# Fitting a nanobody to a GATA-type domain-containing protein

A surface that mixes hydrophobic side chains, charges and exposed backbone poses a chemical problem: a binder must cover the greasy parts while giving partners to the polar groups it takes away from water. This site on a GATA-type domain-containing protein from Acidobacteriota is such a surface, built from helix, strand and loop. The binder is a nanobody (VHH). All structures here are computer models, and every effect on binding is predicted from them rather than measured.

Target sequence: MAKSYYVGMELEAPCGRCKGETRHRIHTITDGTPERLICNSCGSVHKFRPERPAKPEAAPRAPRMATQAAPKPTASPSRFQELMIAEQAGAKAQPYSAAQRWDEGMWMDHPSFGLGRVQRRASRKVEVLFREGLKTLISA

Starting nanobody: QLQLVESGGGLVQAGGSLRLSCTASGSADRFGWFRQGPGKEREFVAVILKRHSPEYYVDSVKGRFTISRDNAKNTLYLQMNSLKSEDTAVYYCAAFNNFKPNRHYWGKGTRVTVSS

This is the structural model for those sequences.
Amino acid sequence: MAKSYYVGMELEAPCGRCKGETRHRIHTITDGTPERLICNSCGSVHKFRPERPAKPEAAPRAPRMATQAAPKPTASPSRFQELMIAEQAGAKAQPYSAAQRWDEGMWMDHPSFGLGRVQRRASRKVEVLFREGLKTLISA
Amino acid sequence: QLQLVESGGGLVQAGGSLRLSCTASGSADRFGWFRQGPGKEREFVAVILKRHSPEYYVDSVKGRFTISRDNAKNTLYLQMNSLKSEDTAVYYCAAFNNFKPNRHYWGKGTRVTVSS
């Protein structure tokens, strides 16, 4: 059965900090699949582990050096740092919610990723720059 | 109305350590430290978020300063190690509230002087 997920949906998942299964809330979705969860018990951020389809593993890649880097997104940690300071992100941030409209230049306080800056909007999705990199999030 | 009281400032030799404290009369969604050096504009030092303890620092203090909070005591800390003369400033505690994003709360500051 296909499972529908949405930001804010609660589910049980393992929490490494709590050392067991706890209630989590979905905080990011990419292509209909949850990416990050927050533990309701301790507040720790975890990657979602999807239900396990029996997926055949692609052949193991030969030893791979980063000899051909794919073009990276334009965002980088130093760019995040520059914007965070210049725009006073800590003072401006609003709590992330998928039910809120997010527009370019807004700062969010994301439960999983911390401070993030909306870089662009396309329909009901926004690209948001966090310290760890760009993420796509749902917006109203 | 949120009151912030800083403490722990003083005179310290370069290379030394100092721990600042800020006691808040209530909770806030984010707390931060700012500083104003002689003849300079107030600058961001560090901020800590309420729920997930990600900490953010200005580049000049990364690896030397650590922001933390004790939610049970409504107290914010700044551990300052390997102090340099350019860290001399009045340090201000600040609080930011999601309910009123334009409402910022500031302490009166605590002076830190780093002598060579």
């Amino acid at each position: 059965m296909a499972k529908s997920y949405y930001v804010g949906m609660e589910l049980e998942a393992p929490c490494g900090r709590c050392k067991g299964e706890t209630r989590h809330r979905i905080h990011t979705i990419t292509d209909g699949t949850p990416e990050r969860l927050i533990c309701n018990s301790c507040g720790s951020v975890h990657k979602f582990r999807p239900e396990r389809p029996a997926k055949p593993e692609a052949a193991p890649r030969a030893p791979r050096m980063a000899t051909q880097a794919a073009p990276k997104p334009t965002a980088s940690p130093s760019r995040f740092q520059e914007l965070m300071i210049a725009e006073q992100a800590g003072a401006k941030a609003q709590p992330y919610s998928a039910a809120q409209r997010w527009d370019e230049g807004m700062w969010m306080d994301h439960p999983s990723f911390g401070l993030g800056r909306v870089q662009r909007r396309a329909s009901r999705k926004v690209e948001v720059l966090f310290r760890e990199g760009l993420k796509t999030l749902i917006s109203a | 109305q949120l009151q912030l009281v800083e403490s722990g400032g003083g005179l310290v030799q370069a290379g030394g350590s100092l721990r600042l404290s800020c006691t808040a009369s209530g909770s806030a969604d984010r707390f931060g430290w700012f500083r104003q050096g002689p003849g300079k504009e107030r600058e961001f030092v560090a901020v800590i978020l309420k729920r997930h303890s990600p900490e953010y620092y200005v580049d000049s203090v990364k690896g030397r300063f650590t922001i933390s909070r004790d939610n049970a005591k409504n107290t914010l800390y700044l551990q300052m190690n390997s102090l340099k003369s350019e860290d001399t400033a009045v340090y201000y505690c600040a609080a930011f509230n999601n309910f009123k994003p334009n409402r910022h709360y500031w302490g009166k500051g605590t002076r830190v002087t780093v002598s060579s």

Residues are numbered sequentially along each chain, without an antibody numbering scheme. Each variant makes one change to the best design so far and is compared with it.

## The target's strands and the segment from Gly90 to Pro95

Leu49Phe alters a nanobody leucine that rests against the target's strand residues Asp109, Gly114 and Leu115. The result is a large predicted loss, and leucine stays. The variant cannot be placed reliably on the target, so its contacts are unknown. A rigid ring may fit poorly where a smaller, branched side chain lies close to the strands.

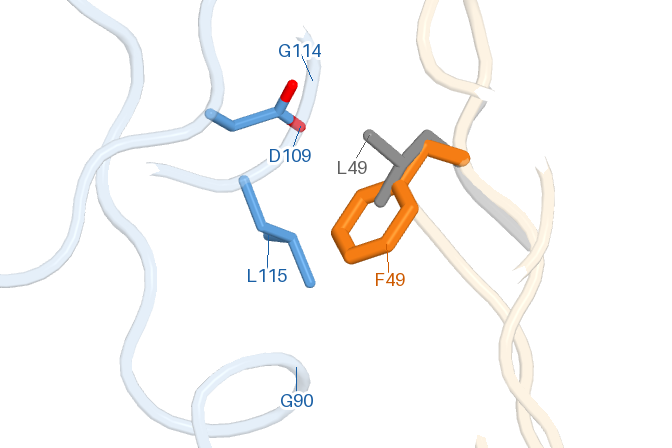
Leu49Phe overlaid on the earlier pose near target Asp109, Gly114 and Leu115, with the old side chain gray, the new one orange and target residues blue. These views use one predicted model apiece and draw its polar contacts as dashes; the discussion ignores those that don't recur across predictions.

The nanobody's Asn98 lies against Pro95 in a target loop, and Asn98Glu makes it longer and negatively charged. This change is expected to reduce affinity and is set aside. No dependable binding geometry emerges, but the spot beside the proline may prefer a short, neutral amide.

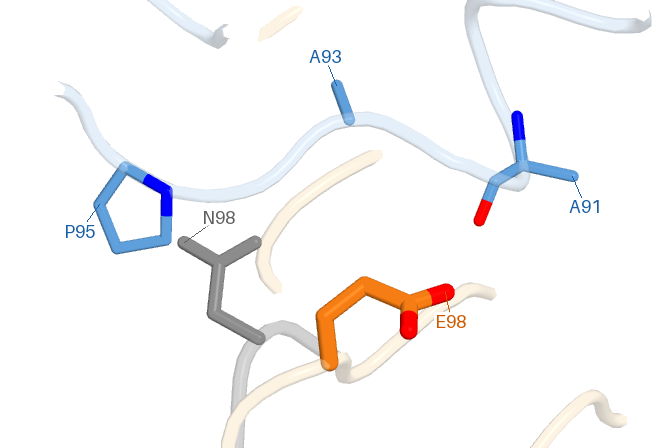
Asn98Glu superimposed on the earlier pose, with target Ala91, Ala93 and Pro95.

His104Trp enlarges a binder residue that only grazes the target's Ala91. Predicted affinity falls sharply, so the change is dropped. The modelled complex is uncertain, and so faint an original contact explains little. Possibly there is too little room for a large aromatic group.

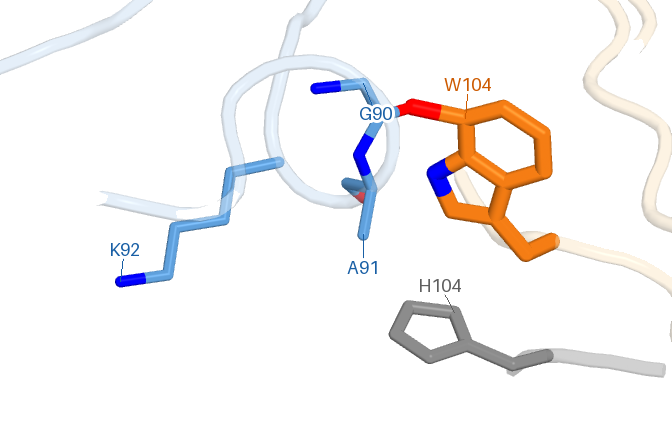
His104Trp beside target Gly90, Ala91 and Lys92.

The binder's Arg30 lies against target Gly90 and Ala93, hydrogen bonds to their backbone and forms a salt bridge with Asp109. Arg30Tyr exchanges it for a neutral aromatic residue. A large predicted loss follows, and arginine remains. The variant has no convincing placement, plausibly because tyrosine can neither pair with the acid as a cation nor reproduce arginine's spread of hydrogen bond donors.

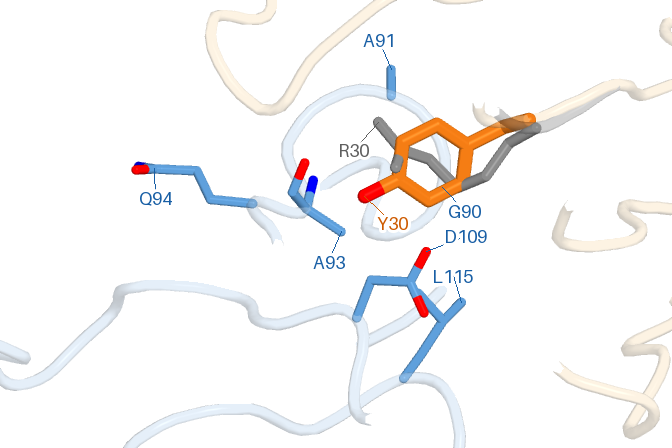
Arg30Tyr laid onto the earlier pose, among target residues including Gly90, Ala93 and Asp109.

## Polar contacts around Asp109 and Arg131

His52Asp puts an acid where the nanobody's histidine brushes target His110 and Pro111. It gives a predicted loss and is not kept. With no trustworthy pose, the cause is open, though a carboxylate could be costly to bury here without a positive partner.

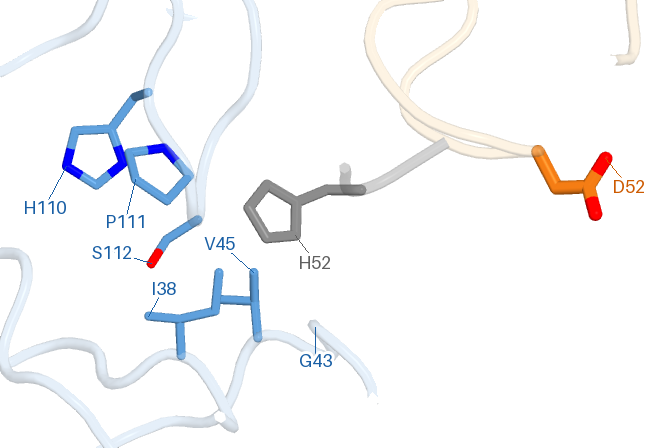
His52Asp overlaid on the earlier pose, near target residues including His110, Pro111 and Ser112.

Arg30Lys keeps the positive charge of the binder residue that links target Asp109 to the backbone of Gly90 and Ala93. The change is expected to reduce affinity greatly, leaving the starting design ahead. Lysine's contacts cannot be assigned reliably. Together with the tyrosine result, this suggests that charge alone is insufficient: arginine's flat guanidinium can bridge separated acceptors that lysine's compact amine may not span.

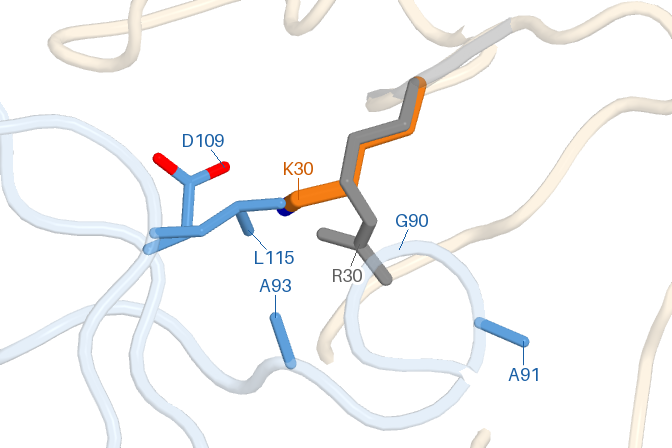
Arg30Lys placed on the earlier pose, with target Gly90, Ala91, Ala93, Asp109 and Leu115.

The nanobody's Glu55 hydrogen bonds through its own backbone to target Arg131. Glu55Asn shortens the side chain and removes its charge. The predicted loss is large, so glutamate is retained. No reliable complex is available, and the original bond does not explain the result, since asparagine has the same backbone atoms. Longer-range attraction or local conformation might matter.

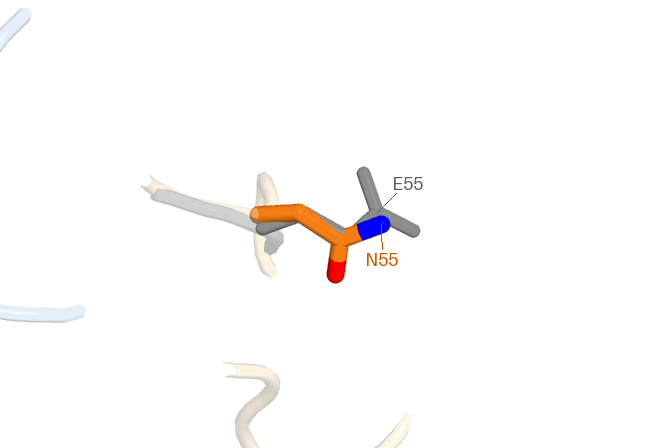
Glu55Asn, with no target residue near enough to be drawn.

## The binder residues facing Ala91 and its neighbors

His104Gln replaces the binder ring that skims target Ala91 with a flexible, neutral amide. This brings a predicted gain, and the variant becomes the best design so far. Gln104 still makes only glancing contact with Ala91, but the nanobody shifts, and its Phe44 now meets Met84 on a target helix. The benefit may therefore be indirect, with glutamine permitting an orientation that covers more hydrophobic surface.

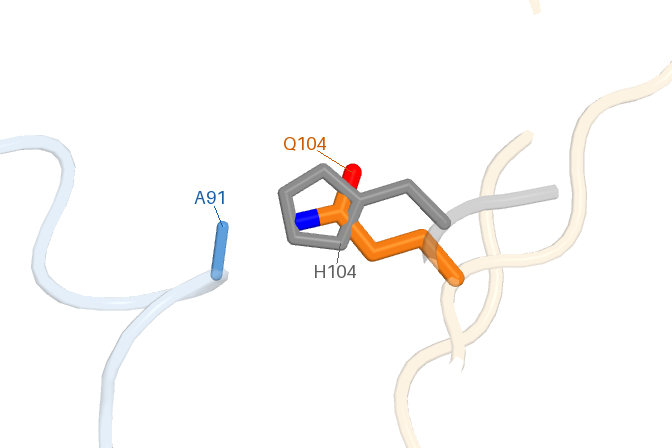
His104Gln next to target Ala91.

From that design, Gln104Tyr puts a phenol at the same lightly touching position by target Ala91. It is expected to reduce affinity substantially, and glutamine is carried forward. The variant's placement is unresolved. Since tryptophan also fares poorly, the likely lesson is that this position has little tolerance for bulky rings.

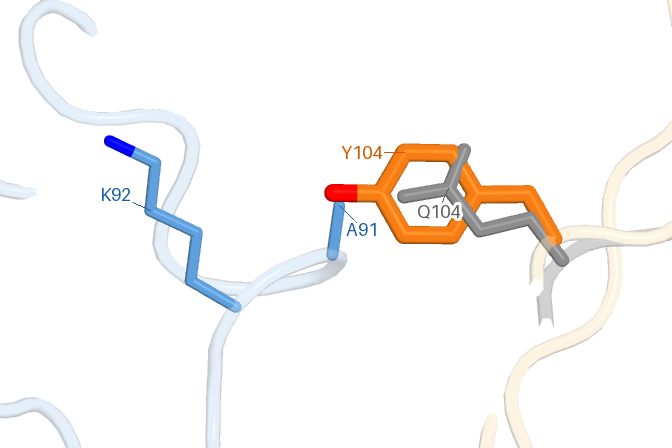
Gln104Tyr superimposed on the earlier pose, beside target Ala91 and Lys92.

Asn98Val offers target Pro95 a hydrophobic neighbor in place of the binder amide that rests on it. The outcome is a large predicted loss, so Asn98 stays. The model gives no firm view of valine's contacts. Both valine and glutamate fall short of asparagine, suggesting that its short polar side chain, or the backbone shapes it allows, suits this binder loop.

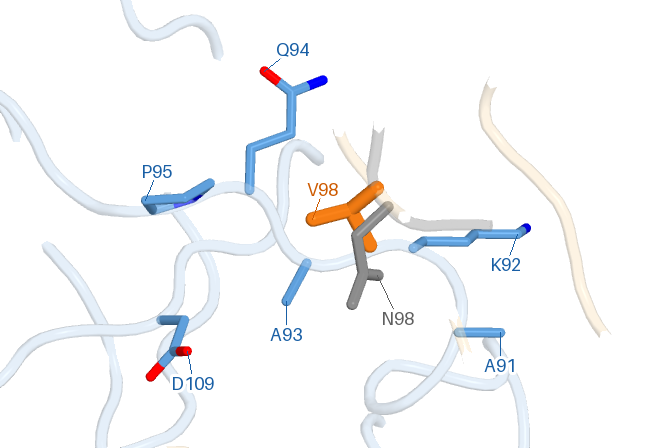
Asn98Val with the target segment from Ala91 to Pro95, and Asp109.

Arg30Lys is now made in the design carrying Gln104. Here the binder's arginine still bonds to the backbone of target Gly90 and Ala93 and pairs with Asp109, while nestling against Ala93. Predicted affinity again drops steeply, and arginine is kept. The complex is once more ill defined, and the repeated result supports a need for guanidinium geometry in both backgrounds.

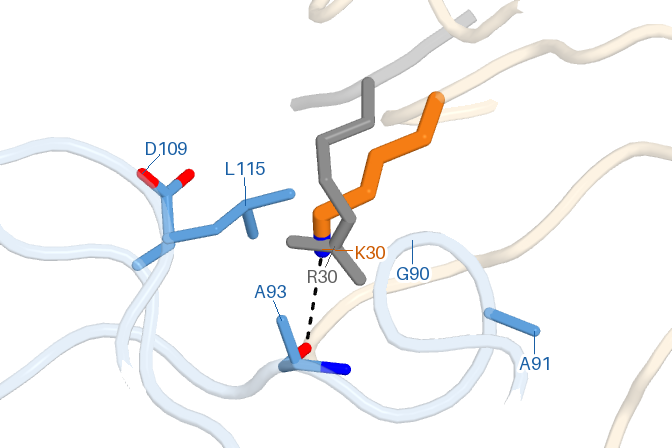
Arg30Lys among target Gly90, Ala91, Ala93, Asp109 and Leu115.

## The surface around Gly114 and Leu115

The binder's Pro54 makes only marginal contact with target Gly114 and Arg131. Pro54Ser replaces its backbone-constraining ring with a small polar side chain. The change is expected to enhance affinity and joins Gln104 in the best design so far. Ser54 itself just brushes Arg131, but nearby His52 of the binder now settles against target Ser112 and Phe113 and hydrogen bonds to the Ser112 backbone. Releasing the proline's constraint probably lets the loop bring that histidine into place.

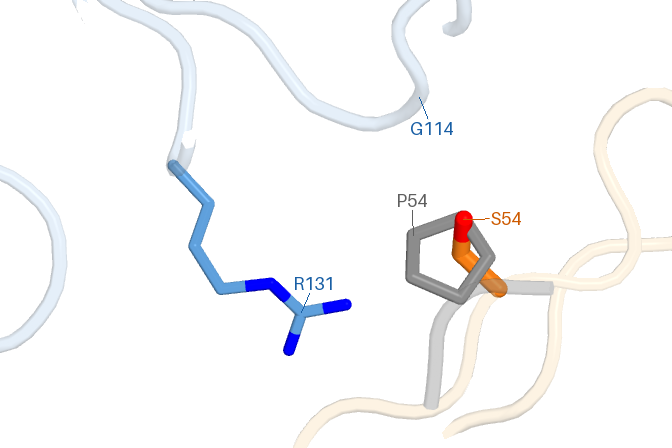
Pro54Ser near target Gly114 and Arg131.

The nanobody's Tyr56 sits among target Phe80, Met84, Leu115 and Arg131 and hydrogen bonds to the backbone of Leu115. Tyr56Phe removes only its hydroxyl. That produces a large predicted loss, and tyrosine remains. Although the variant has no credible pose, phenylalanine cannot make the side-chain hydrogen bond, which likely satisfies a backbone group in otherwise greasy surroundings.

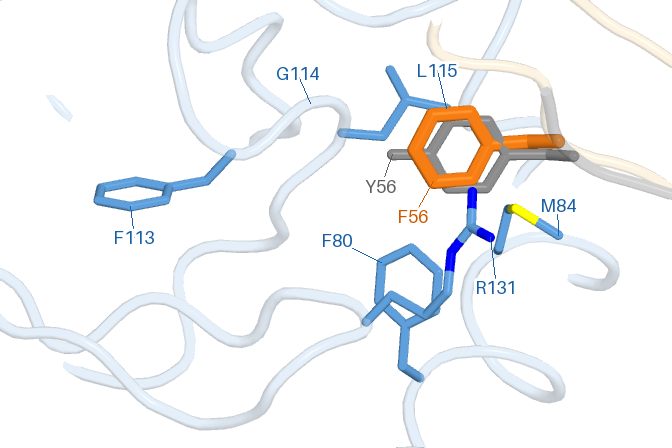
Tyr56Phe among target residues including Phe80, Met84, Leu115 and Arg131.

Leu49His introduces a polar ring at the binder leucine, which in this design contacts target Gly114 and Leu115. Affinity is expected to fall markedly, so the change is discarded. The new contacts are uncertain. With phenylalanine also disfavored, the position appears to prefer leucine's aliphatic shape to a flat ring, whether polar or hydrophobic.

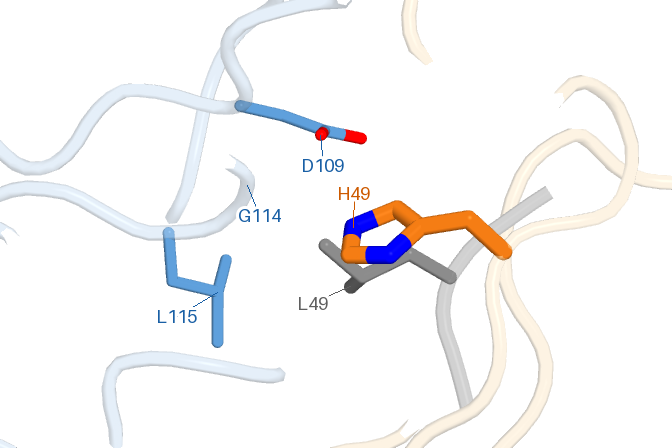
Leu49His beside target Asp109, Gly114 and Leu115.

## The target loop around Gln94

Phe99Gly removes the side chain from a binder residue that has no consistent contact with the target. The result is a predicted gain, making this the best design so far. The Gly99 backbone hydrogen bonds to target Gln94, and the binder's Asn102 gains hydrogen bonds to the backbone of Ala91, Lys92 and Ala93. Glycine's small size and conformational freedom probably let the binder loop lie closer along this segment.

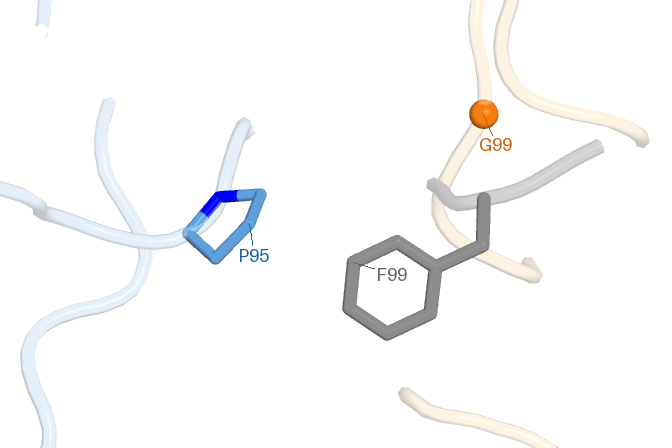
Phe99Gly near target Pro95.

## The whole interface

The best design overall combines His104Gln, Pro54Ser and Phe99Gly, with a large predicted gain over the start.

Final nanobody: QLQLVESGGGLVQAGGSLRLSCTASGSADRFGWFRQGPGKEREFVAVILKRHSSEYYVDSVKGRFTISRDNAKNTLYLQMNSLKSEDTAVYYCAAFNNGKPNRQYWGKGTRVTVSS

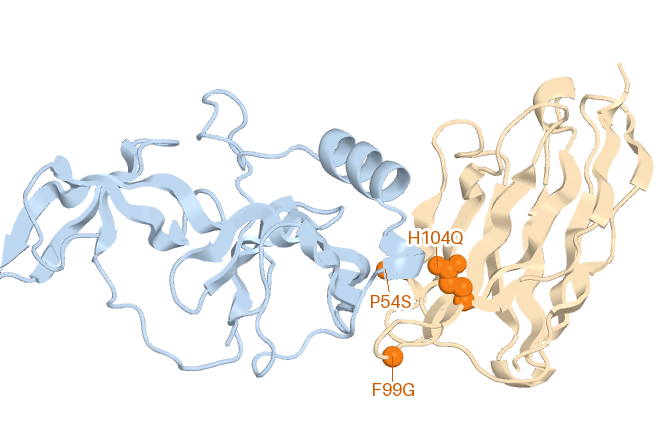
The final complex, with the target pale blue, the binder pale orange and side chains that differ from the start shown as orange spheres.

The predictions favor a binder that pairs with this target's exposed backbone while covering its hydrophobic patches. Binder position 30 calls for arginine, linking target Asp109 to the backbone of Gly90 and Ala93. Position 56 calls for tyrosine, with its ring against target Phe80, Met84 and Leu115 and its hydroxyl available to the Leu115 backbone. Leucine is preferred at 49, asparagine at 98 and glutamate at 55, though the reason for glutamate is unclear.

Around these, the binder's His52 and Asn102 supply further bonds to target backbone. Its Phe44 and Val58 cover target Ile85, with Phe44 also reaching Met84, while Tyr57, Asp59 and Lys62 hydrogen bond to target Gln81. No variant directly tests those helix contacts.

At positions 54, 99 and 104, the predictions favor serine, glycine and glutamine, small or flexible residues that seem to help other parts of the binder reach the target. They disfavor rings at 49, large aromatics at 104, aspartate at 52, and glutamate or valine at 98. They also warn against seemingly conservative swaps that remove the guanidinium of Arg30 or the hydroxyl of Tyr56.